The target was a DUF4177 domain-containing protein from Bacteroidota, and the sequence used may represent just one domain of it. Its binding site spans helices, strands and the loops between them, with leucines, isoleucines and a phenylalanine lying among polar and charged residues.

Target sequence: MEKFEYKILNISRQHLKREKFQEELIGRLNDLGELGWEVITIEGLTEASLLMQAGHTGEILFILKRKKVF

The starting design, a 78-residue minibinder: MKFVDKSEARKVLKKNTKELLKQLAGKKGGASEKIIEKVTEKAEKILLKELKKKPKVSKNVITTIIIITIINIFDDDS

Predicted complex (target, then binder):
């Protein structure tokens, strides 16, 4: 029986505009990928949200999944 | 197994950028070639910078780079 675990990263849309933060996030996701984590969906990114919340506030949720390993 | 080299990463990035922008543009004629090209160019610069640090990247990173690029472009176009 396969078992899975999940992780949610709550990322501020404002922080994604900063180049240093972008580099740090990419590094985190590479590190998580080496541990088996895979981004399966991203929430908070829709056409309406992109047009109406132009750079102010908002959260982008990265949802990751991996198989449990003993 | 989920990591790809430079050549494959560039192909995945270009394909996924087009697909995502078409979905975001909805039914009103799709994304313009200019917007797709602009997002692709900016995302590729970030991807190539990461490939200098590590010879392979996960598909997580490729997706993340595309989303970061889209948000930055749309946030600048108010």
């Amino acid at each position: 029986m396969e078992k899975f675990e999940y992780k949610i990263l709550n990322i501020s849309r404002q922080h994604l505009k900063r180049e240093k933060f972008q580099e740090e996030l990419i590094g985190r996701l590479n590190d998580l990928g080496e541990l088996g984590w895979e981004v399966i969906t991203i929430e908070g990114l829709t056409e309406a949200s992109l047009l109406m919340q132009a750079g102010h506030t908002g959260e982008i949720l990265f949802i990751l999944k991996r198989k449990k390993v003993f | 197994m989920k990591f790809v080299d430079k050549s494959e990463a560039r192909k995945v990035l270009k394909k996924n950028t087009k697909e995502l922008l078409k979905q975001l543009a909805g039914k009103k004629g799709g994304a313009s070639e200019k917007i797709i090209e602009k997002v692709t160019e900016k995302a590729e610069k970030i991807l190539l910078k990461e490939l200098k640090k590590k010879p392979k990247v996960s598909k997580n990173v490729i997706t993340t780079i595309i989303i970061i690029t889209i948000i930055n472009i749309f946030d600048d176009d108010s």

All structures and binding effects described here were computed, and none was measured. A script chose the mutations and made each variant from the best design so far, called the template.

In the starting model, the binder's third helix supplied most of the interface, laying a row of mainly hydrophobic side chains across the site. Its first helix reached the target through Leu24, while its second helix and loops added packing and salt bridges.

Introduced together into this binder, p.Leu24Ile and p.Asn72Gly were a predicted improvement for binding. In the first helix, Leu24 had rested against the target's Thr46 and Leu50. Ile24 kept both, added Leu45 and Glu47, and formed a backbone-to-backbone hydrogen bond with Glu47. In the third helix, Asn72 had only grazed the target's Leu16, Lys17 and Gln22, and Gly72 made no lasting contact. Elsewhere, binder Ile67 gained target Phe62, while binder Ile68 lost target Leu16 and binder Lys54 lost its salt bridge to target Glu34.

Isoleucine branches closer to the backbone than leucine and may fit this stretch better, but the two mutations were never separated, so neither can take the credit. Both went into the new template.

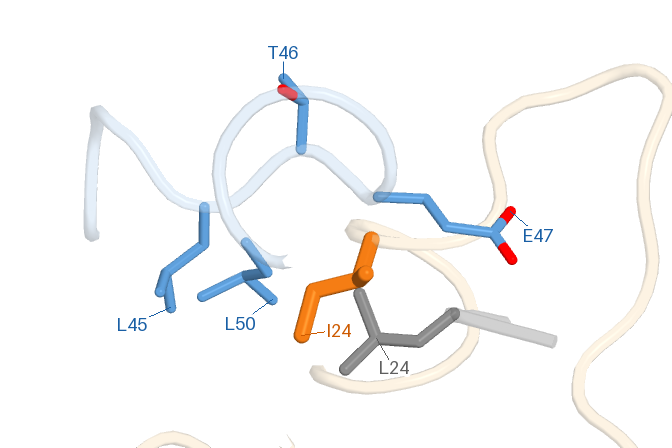
The p.Leu24Ile mutation, with the old side chain in gray, the new one in orange, and target Leu45, Thr46, Glu47 and Leu50 in blue. Here and below, any dashes link polar atoms that lie close in one sampled model; only those that persist from model to model count as bonds in the text.

It seemed that p.Ile71Lys left predicted affinity for the target far lower. Ile71, in the third helix, had packed against the target's Arg13 and Ile60. The lysine variant could not be placed reliably, so its contacts are unknown. A positive charge would plausibly be unwelcome between an arginine and a hydrophobic side chain. The template was unchanged.

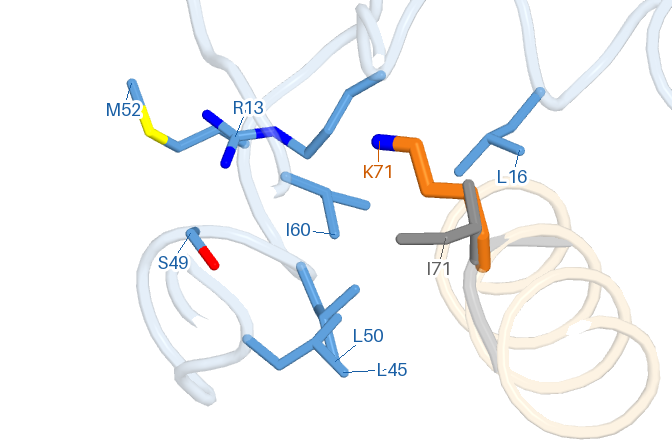
The p.Ile71Lys mutation among target residues including Arg13, Leu16, Leu45 and Ile60.

With p.Ser58Lys, affinity was expected to decrease. Ser58, in the loop leading into the third helix, had lightly touched the target's Leu29 and Asn30. No dependable binding arrangement emerged with lysine. A long, charged side chain may be hard to fit so near the target's helix, though there were no new contacts to confirm this. Serine stayed.

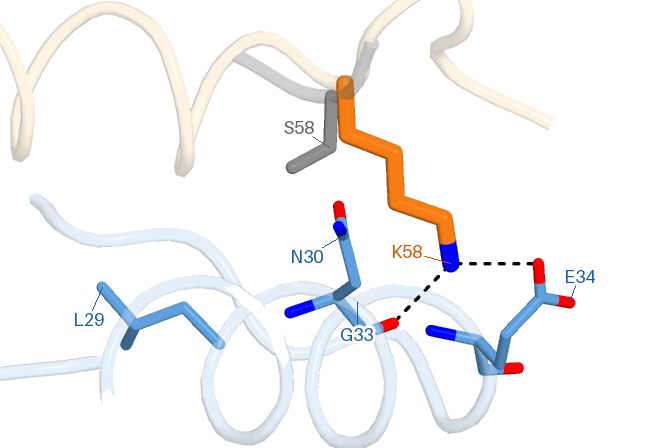
The p.Ser58Lys mutation beside target Leu29, Asn30, Gly33 and Glu34.

The modelled effect of p.Ile71Val on binding was strongly positive. Where Ile71 had met both Arg13 and Ile60 of the target, Val71 met only Arg13. Further along the binder, Ser58 gained a backbone hydrogen bond to target Asn30, and Thr64 exchanged target Leu29 for Ile26.

Valine keeps the branched, hydrophobic character of isoleucine with one carbon fewer, which may have let the helix settle more comfortably. Read alongside the lysine result, this suggested a preference for a compact, nonpolar residue. The variant became the template.

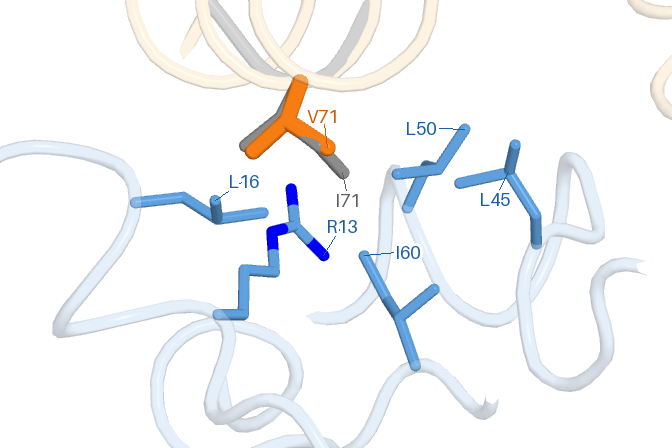
The p.Ile71Val mutation with target Arg13, Leu16, Leu45, Leu50 and Ile60.

Introduced as a pair, p.Ile24Phe and p.Ile68Met were a large setback for predicted binding. Binder Ile24 had contacted the target's Leu45, Glu47 and Leu50, and Ile68, in the third helix, had lain against target Gln22 and Ile26. The resulting complex was too uncertain to read. A bulky ring at one position or a longer, more flexible chain at the other could have disturbed the fit, and this variant alone could not say which. Neither was kept.

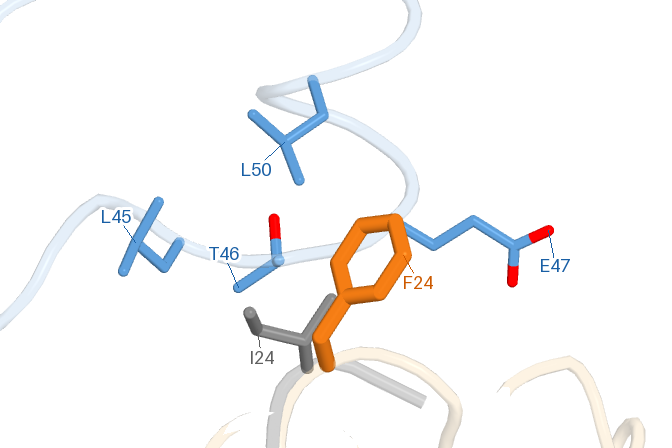
The p.Ile24Phe mutation near target Leu45, Thr46, Glu47 and Leu50.

It appeared that p.Lys54Arg left computed affinity higher. In the loop after the second helix, Lys54 had brushed the target's Asn30, and Arg54 brushed both Gly27 and Asn30. Arginine keeps the positive charge and spreads it over a broader group with more hydrogen bond donors, but such faint contacts do not explain the gain. Arg54 joined the template.

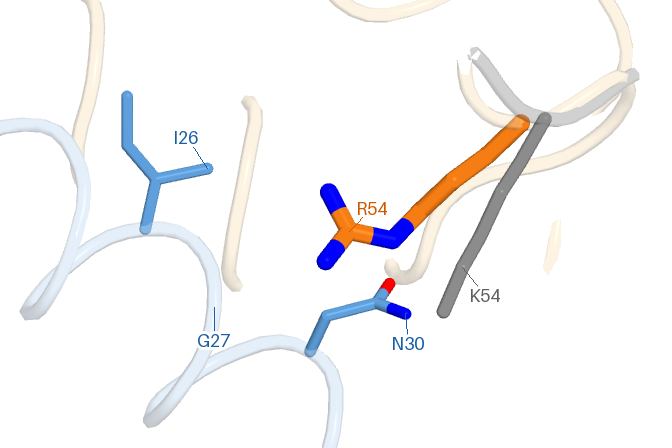
The p.Lys54Arg mutation beside target Ile26, Gly27 and Asn30.

With p.Ile24Ala and p.Ile67Arg, affinity was predicted to fall sharply. Ala24 touched the target's Leu51, giving up isoleucine's packing and its backbone bond to Glu47. In the third helix, Ile67 had nestled among target Ile42, Leu45, Ile60 and Phe62, whereas Arg67 only skimmed Ile42, Leu45 and Leu50. The binder shifted, its second helix gaining contacts with target Glu23 and Ile26 as its Phe3 left target Gly33 and Glu34.

Shrinking one hydrophobic contact and putting a charge into another could each be costly, and their shares could not be separated. The template stood.

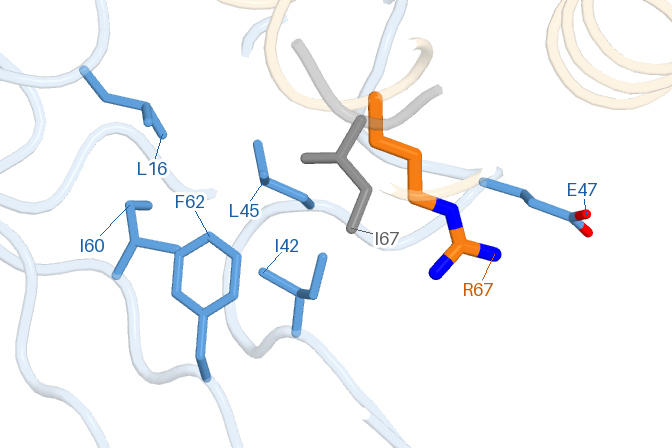
The p.Ile67Arg mutation among target residues including Ile42, Leu45, Ile60 and Phe62.

The computed effect of p.Thr64Ser with p.Ile65Val was strongly negative. Each removed one carbon from the third helix. Thr64 had pressed against the target's Leu25 and Ile26, while Ser64 made only glancing contacts with the surrounding hydrophobic surface. Val65 still met target Ile26, as Ile65 had. The binder moved, however, and its Ile24 lost both target Leu45 and the backbone bond to Glu47. Two small trims side by side may have changed how the helix sat, and the pair was dropped.

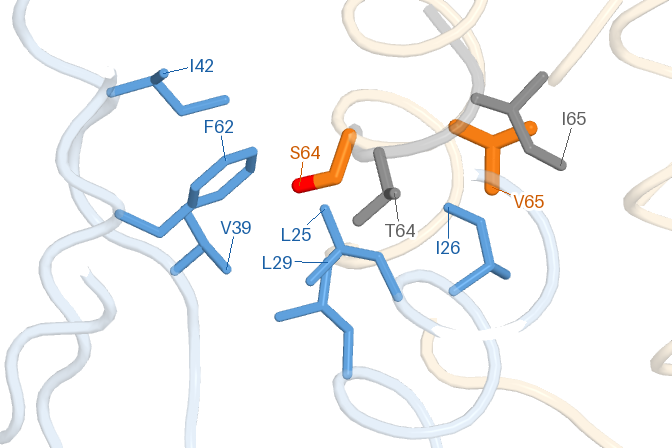
The p.Thr64Ser and p.Ile65Val mutations with target residues including Leu25, Ile26, Leu29 and Phe62.

Introduced on its own, p.Ile24Phe was a neutral change for predicted binding. Phe24 preserved isoleucine's contacts with the target's Leu45, Glu47 and Leu50, including the backbone bond, and added Thr46. There was apparently room for a ring here. That pointed to p.Ile68Met, or the combination, as the cause of the earlier loss, although the template had since acquired Arg54. Ile24 remained in place.

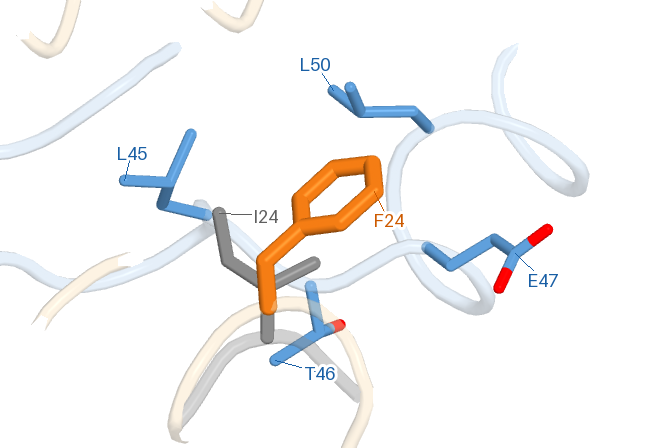
The p.Ile24Phe mutation alongside target Leu45, Thr46, Glu47 and Leu50.

It seemed that p.Lys2His left modelled affinity about where it was. Lys2, near the binder's N-terminus, had formed a salt bridge with the target's Glu38 in the starting design, but in this template it hardly reached that residue. His2 did much the same. There was probably little interaction left to lose, and the template kept lysine.

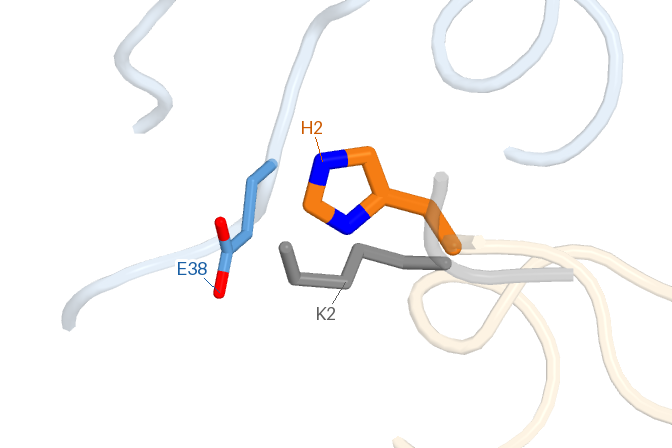
The p.Lys2His mutation near target Glu38.

With p.Asn60Phe and p.Ser78Leu, affinity was expected to drop steeply. Early in the third helix, Asn60 had hydrogen bonded to the target's backbone at Leu29, Trp37 and Val39. A phenylalanine side chain cannot make such bonds, and Phe60 simply leaned on Val39. At the binder's C-terminus, Leu78 traded serine's hydrogen bond to target His56 for packing against Leu51. The backbone bond between binder Ile24 and target Glu47 also disappeared. Losing the asparagine's bonds was a plausible cause, though not an isolated one, and neither mutation was carried forward.

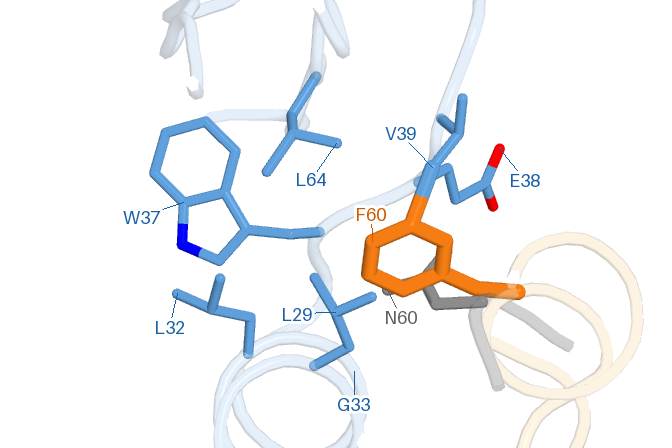
The p.Asn60Phe mutation among target residues including Leu29, Trp37, Glu38 and Val39.

The predicted effect of p.Ser78Ala on binding was neutral. Without the hydroxyl, Ala78 lost the hydrogen bond to the target's His56 and only grazed it, and binder Asp75 stopped packing against target Lys17. A bond at a chain end, where water can compete, may be worth little. This strengthened the suspicion about p.Asn60Phe, without excluding a separate penalty from the larger Leu78. The template retained serine.

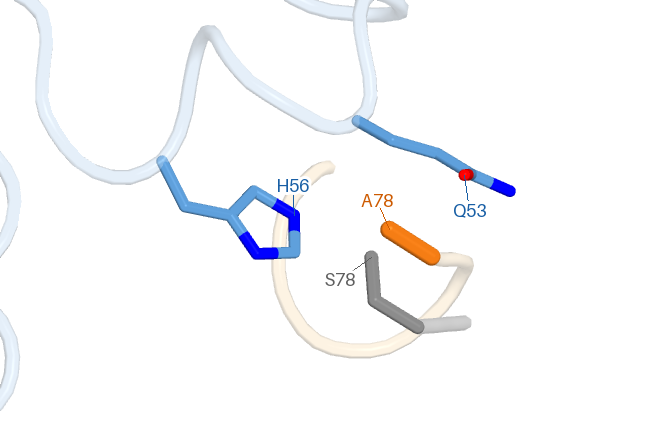
The p.Ser78Ala mutation beside target Gln53 and His56.

Introduced into the template, p.Arg54Gln was a major setback for computed binding. Arg54 had been in light contact with the target's Gly27 and Asn30, and Gln54 just reached Asn30. Nearby, binder Ser58 lost both its packing and its backbone hydrogen bond to that same asparagine. Positive charge, especially arginine's, may help position this loop beside a target helix that carries several glutamates, but the direct contacts were too slight to account for the loss. Arginine stayed.

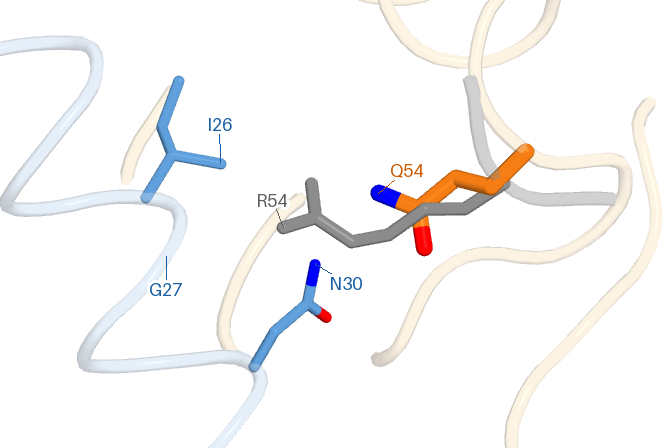
The p.Arg54Gln mutation with target Ile26, Gly27 and Asn30.

It appeared that p.Thr64Trp left predicted affinity much lower. Trp64 lay against the target's Leu29 and Phe62 in place of threonine's partners, Leu25 and Ile26. Two hydrogen bonds to the target's backbone were lost, from binder Ile24 to Glu47 and from binder Asn60 to Leu29. Although the surroundings were hydrophobic, the large ring probably kept the binder from seating closely. The variant was set aside.

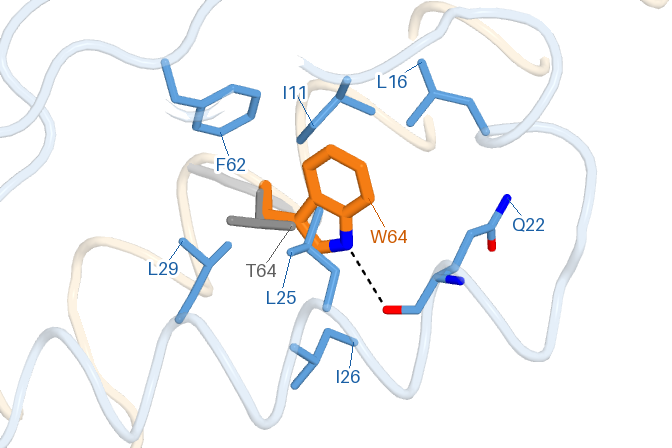
The p.Thr64Trp mutation among target residues including Leu25, Ile26, Leu29 and Phe62.

With p.Thr64Ala and p.Ile67Val, affinity was expected to stay put. Ala64 only skimmed the target's Leu29 and Phe62, giving up threonine's packing, while Val67 kept isoleucine's partners, target Ile42, Leu45, Ile60 and Phe62. Binder Leu20 also picked up target Leu45. A smaller residue at position 64 was therefore tolerable, at least in this pairing, so the earlier loss with Ser64 and Val65 could not simply be blamed on removing threonine. The template did not change.

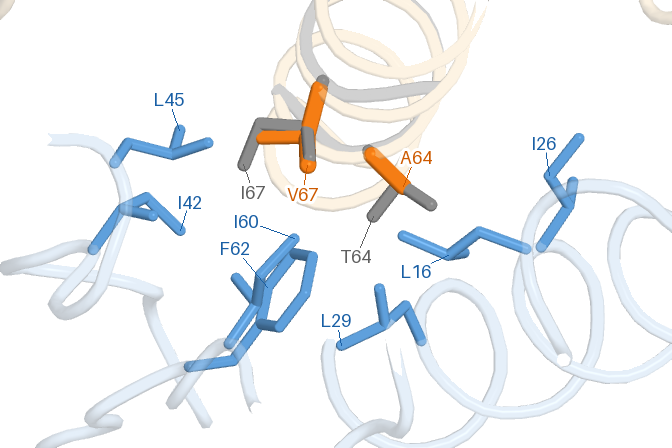
The p.Thr64Ala and p.Ile67Val mutations with target residues including Leu29, Ile42, Leu45, Ile60 and Phe62.

The modelled effect of p.Phe3Tyr on binding was strongly negative. Phe3, in the binder's N-terminal loop, had rested on the target's Gly33 and Glu34, whereas Tyr3 made only weak contact with them and Asn30. Binder Met1 gained target Gly33, but binder Ser58 lost its hold on target Asn30, and binder Asn60 lost its bond to target Leu29. Glycine leaves a flat patch on a helix where a ring can lie, and the added hydroxyl may have spoiled that fit. Phenylalanine was retained.

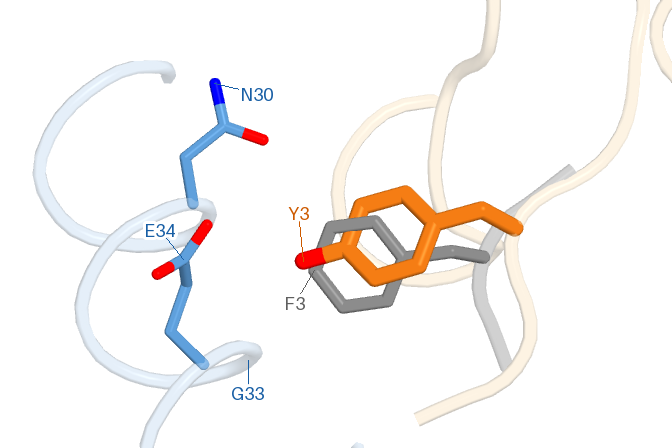
The p.Phe3Tyr mutation beside target Asn30, Gly33 and Glu34.

The best design overall carried p.Leu24Ile, p.Lys54Arg, p.Ile71Val and p.Asn72Gly. It was predicted to bind far better than the starting design, and its interface was modelled with confidence.

Final sequence: MKFVDKSEARKVLKKNTKELLKQIAGKKGGASEKIIEKVTEKAEKILLKELKKRPKVSKNVITTIIIITIVGIFDDDS

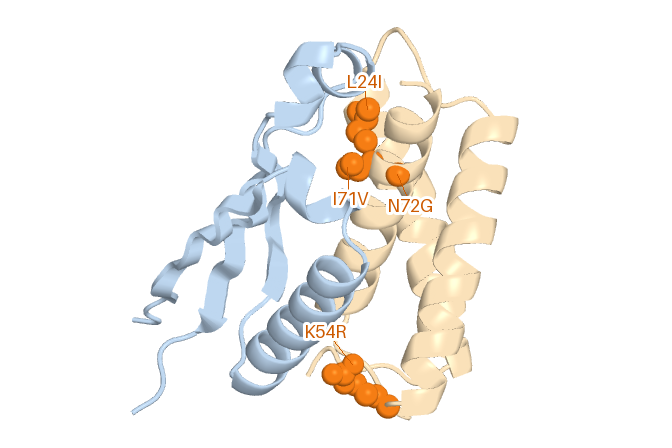
The final complex, with the target in pale blue, the binder in pale orange and the side chains that differ from the start as orange spheres.

Against this target, the predictions favored a helix with modestly sized, mostly hydrophobic side chains on its binding face. Binder Val61, Thr64, Ile65 and Ile68 gathered around target Ile26, isoleucine or valine at position 67 covered target Ile42, Leu45, Ile60 and Phe62, and valine was the best residue tried at position 71, beside target Arg13 and Leu16. The favored designs also bonded to the target's backbone, through the side chain of binder Asn60 and the backbone of binder position 24, where isoleucine and phenylalanine served about equally. In the binder's loops, the predictions preferred phenylalanine at 3, arginine at 54 and a small serine at 58, while positions 2 and 78 each tolerated a substitution.

The predictions argued against lysine at binder positions 58 and 71, tryptophan at 64, glutamine at 54 and tyrosine at 3. With less certainty, because these mutations came in pairs, they also disfavored a charge at 67, methionine at 68, an aromatic ring in place of Asn60, and trimming positions 64 and 65 together.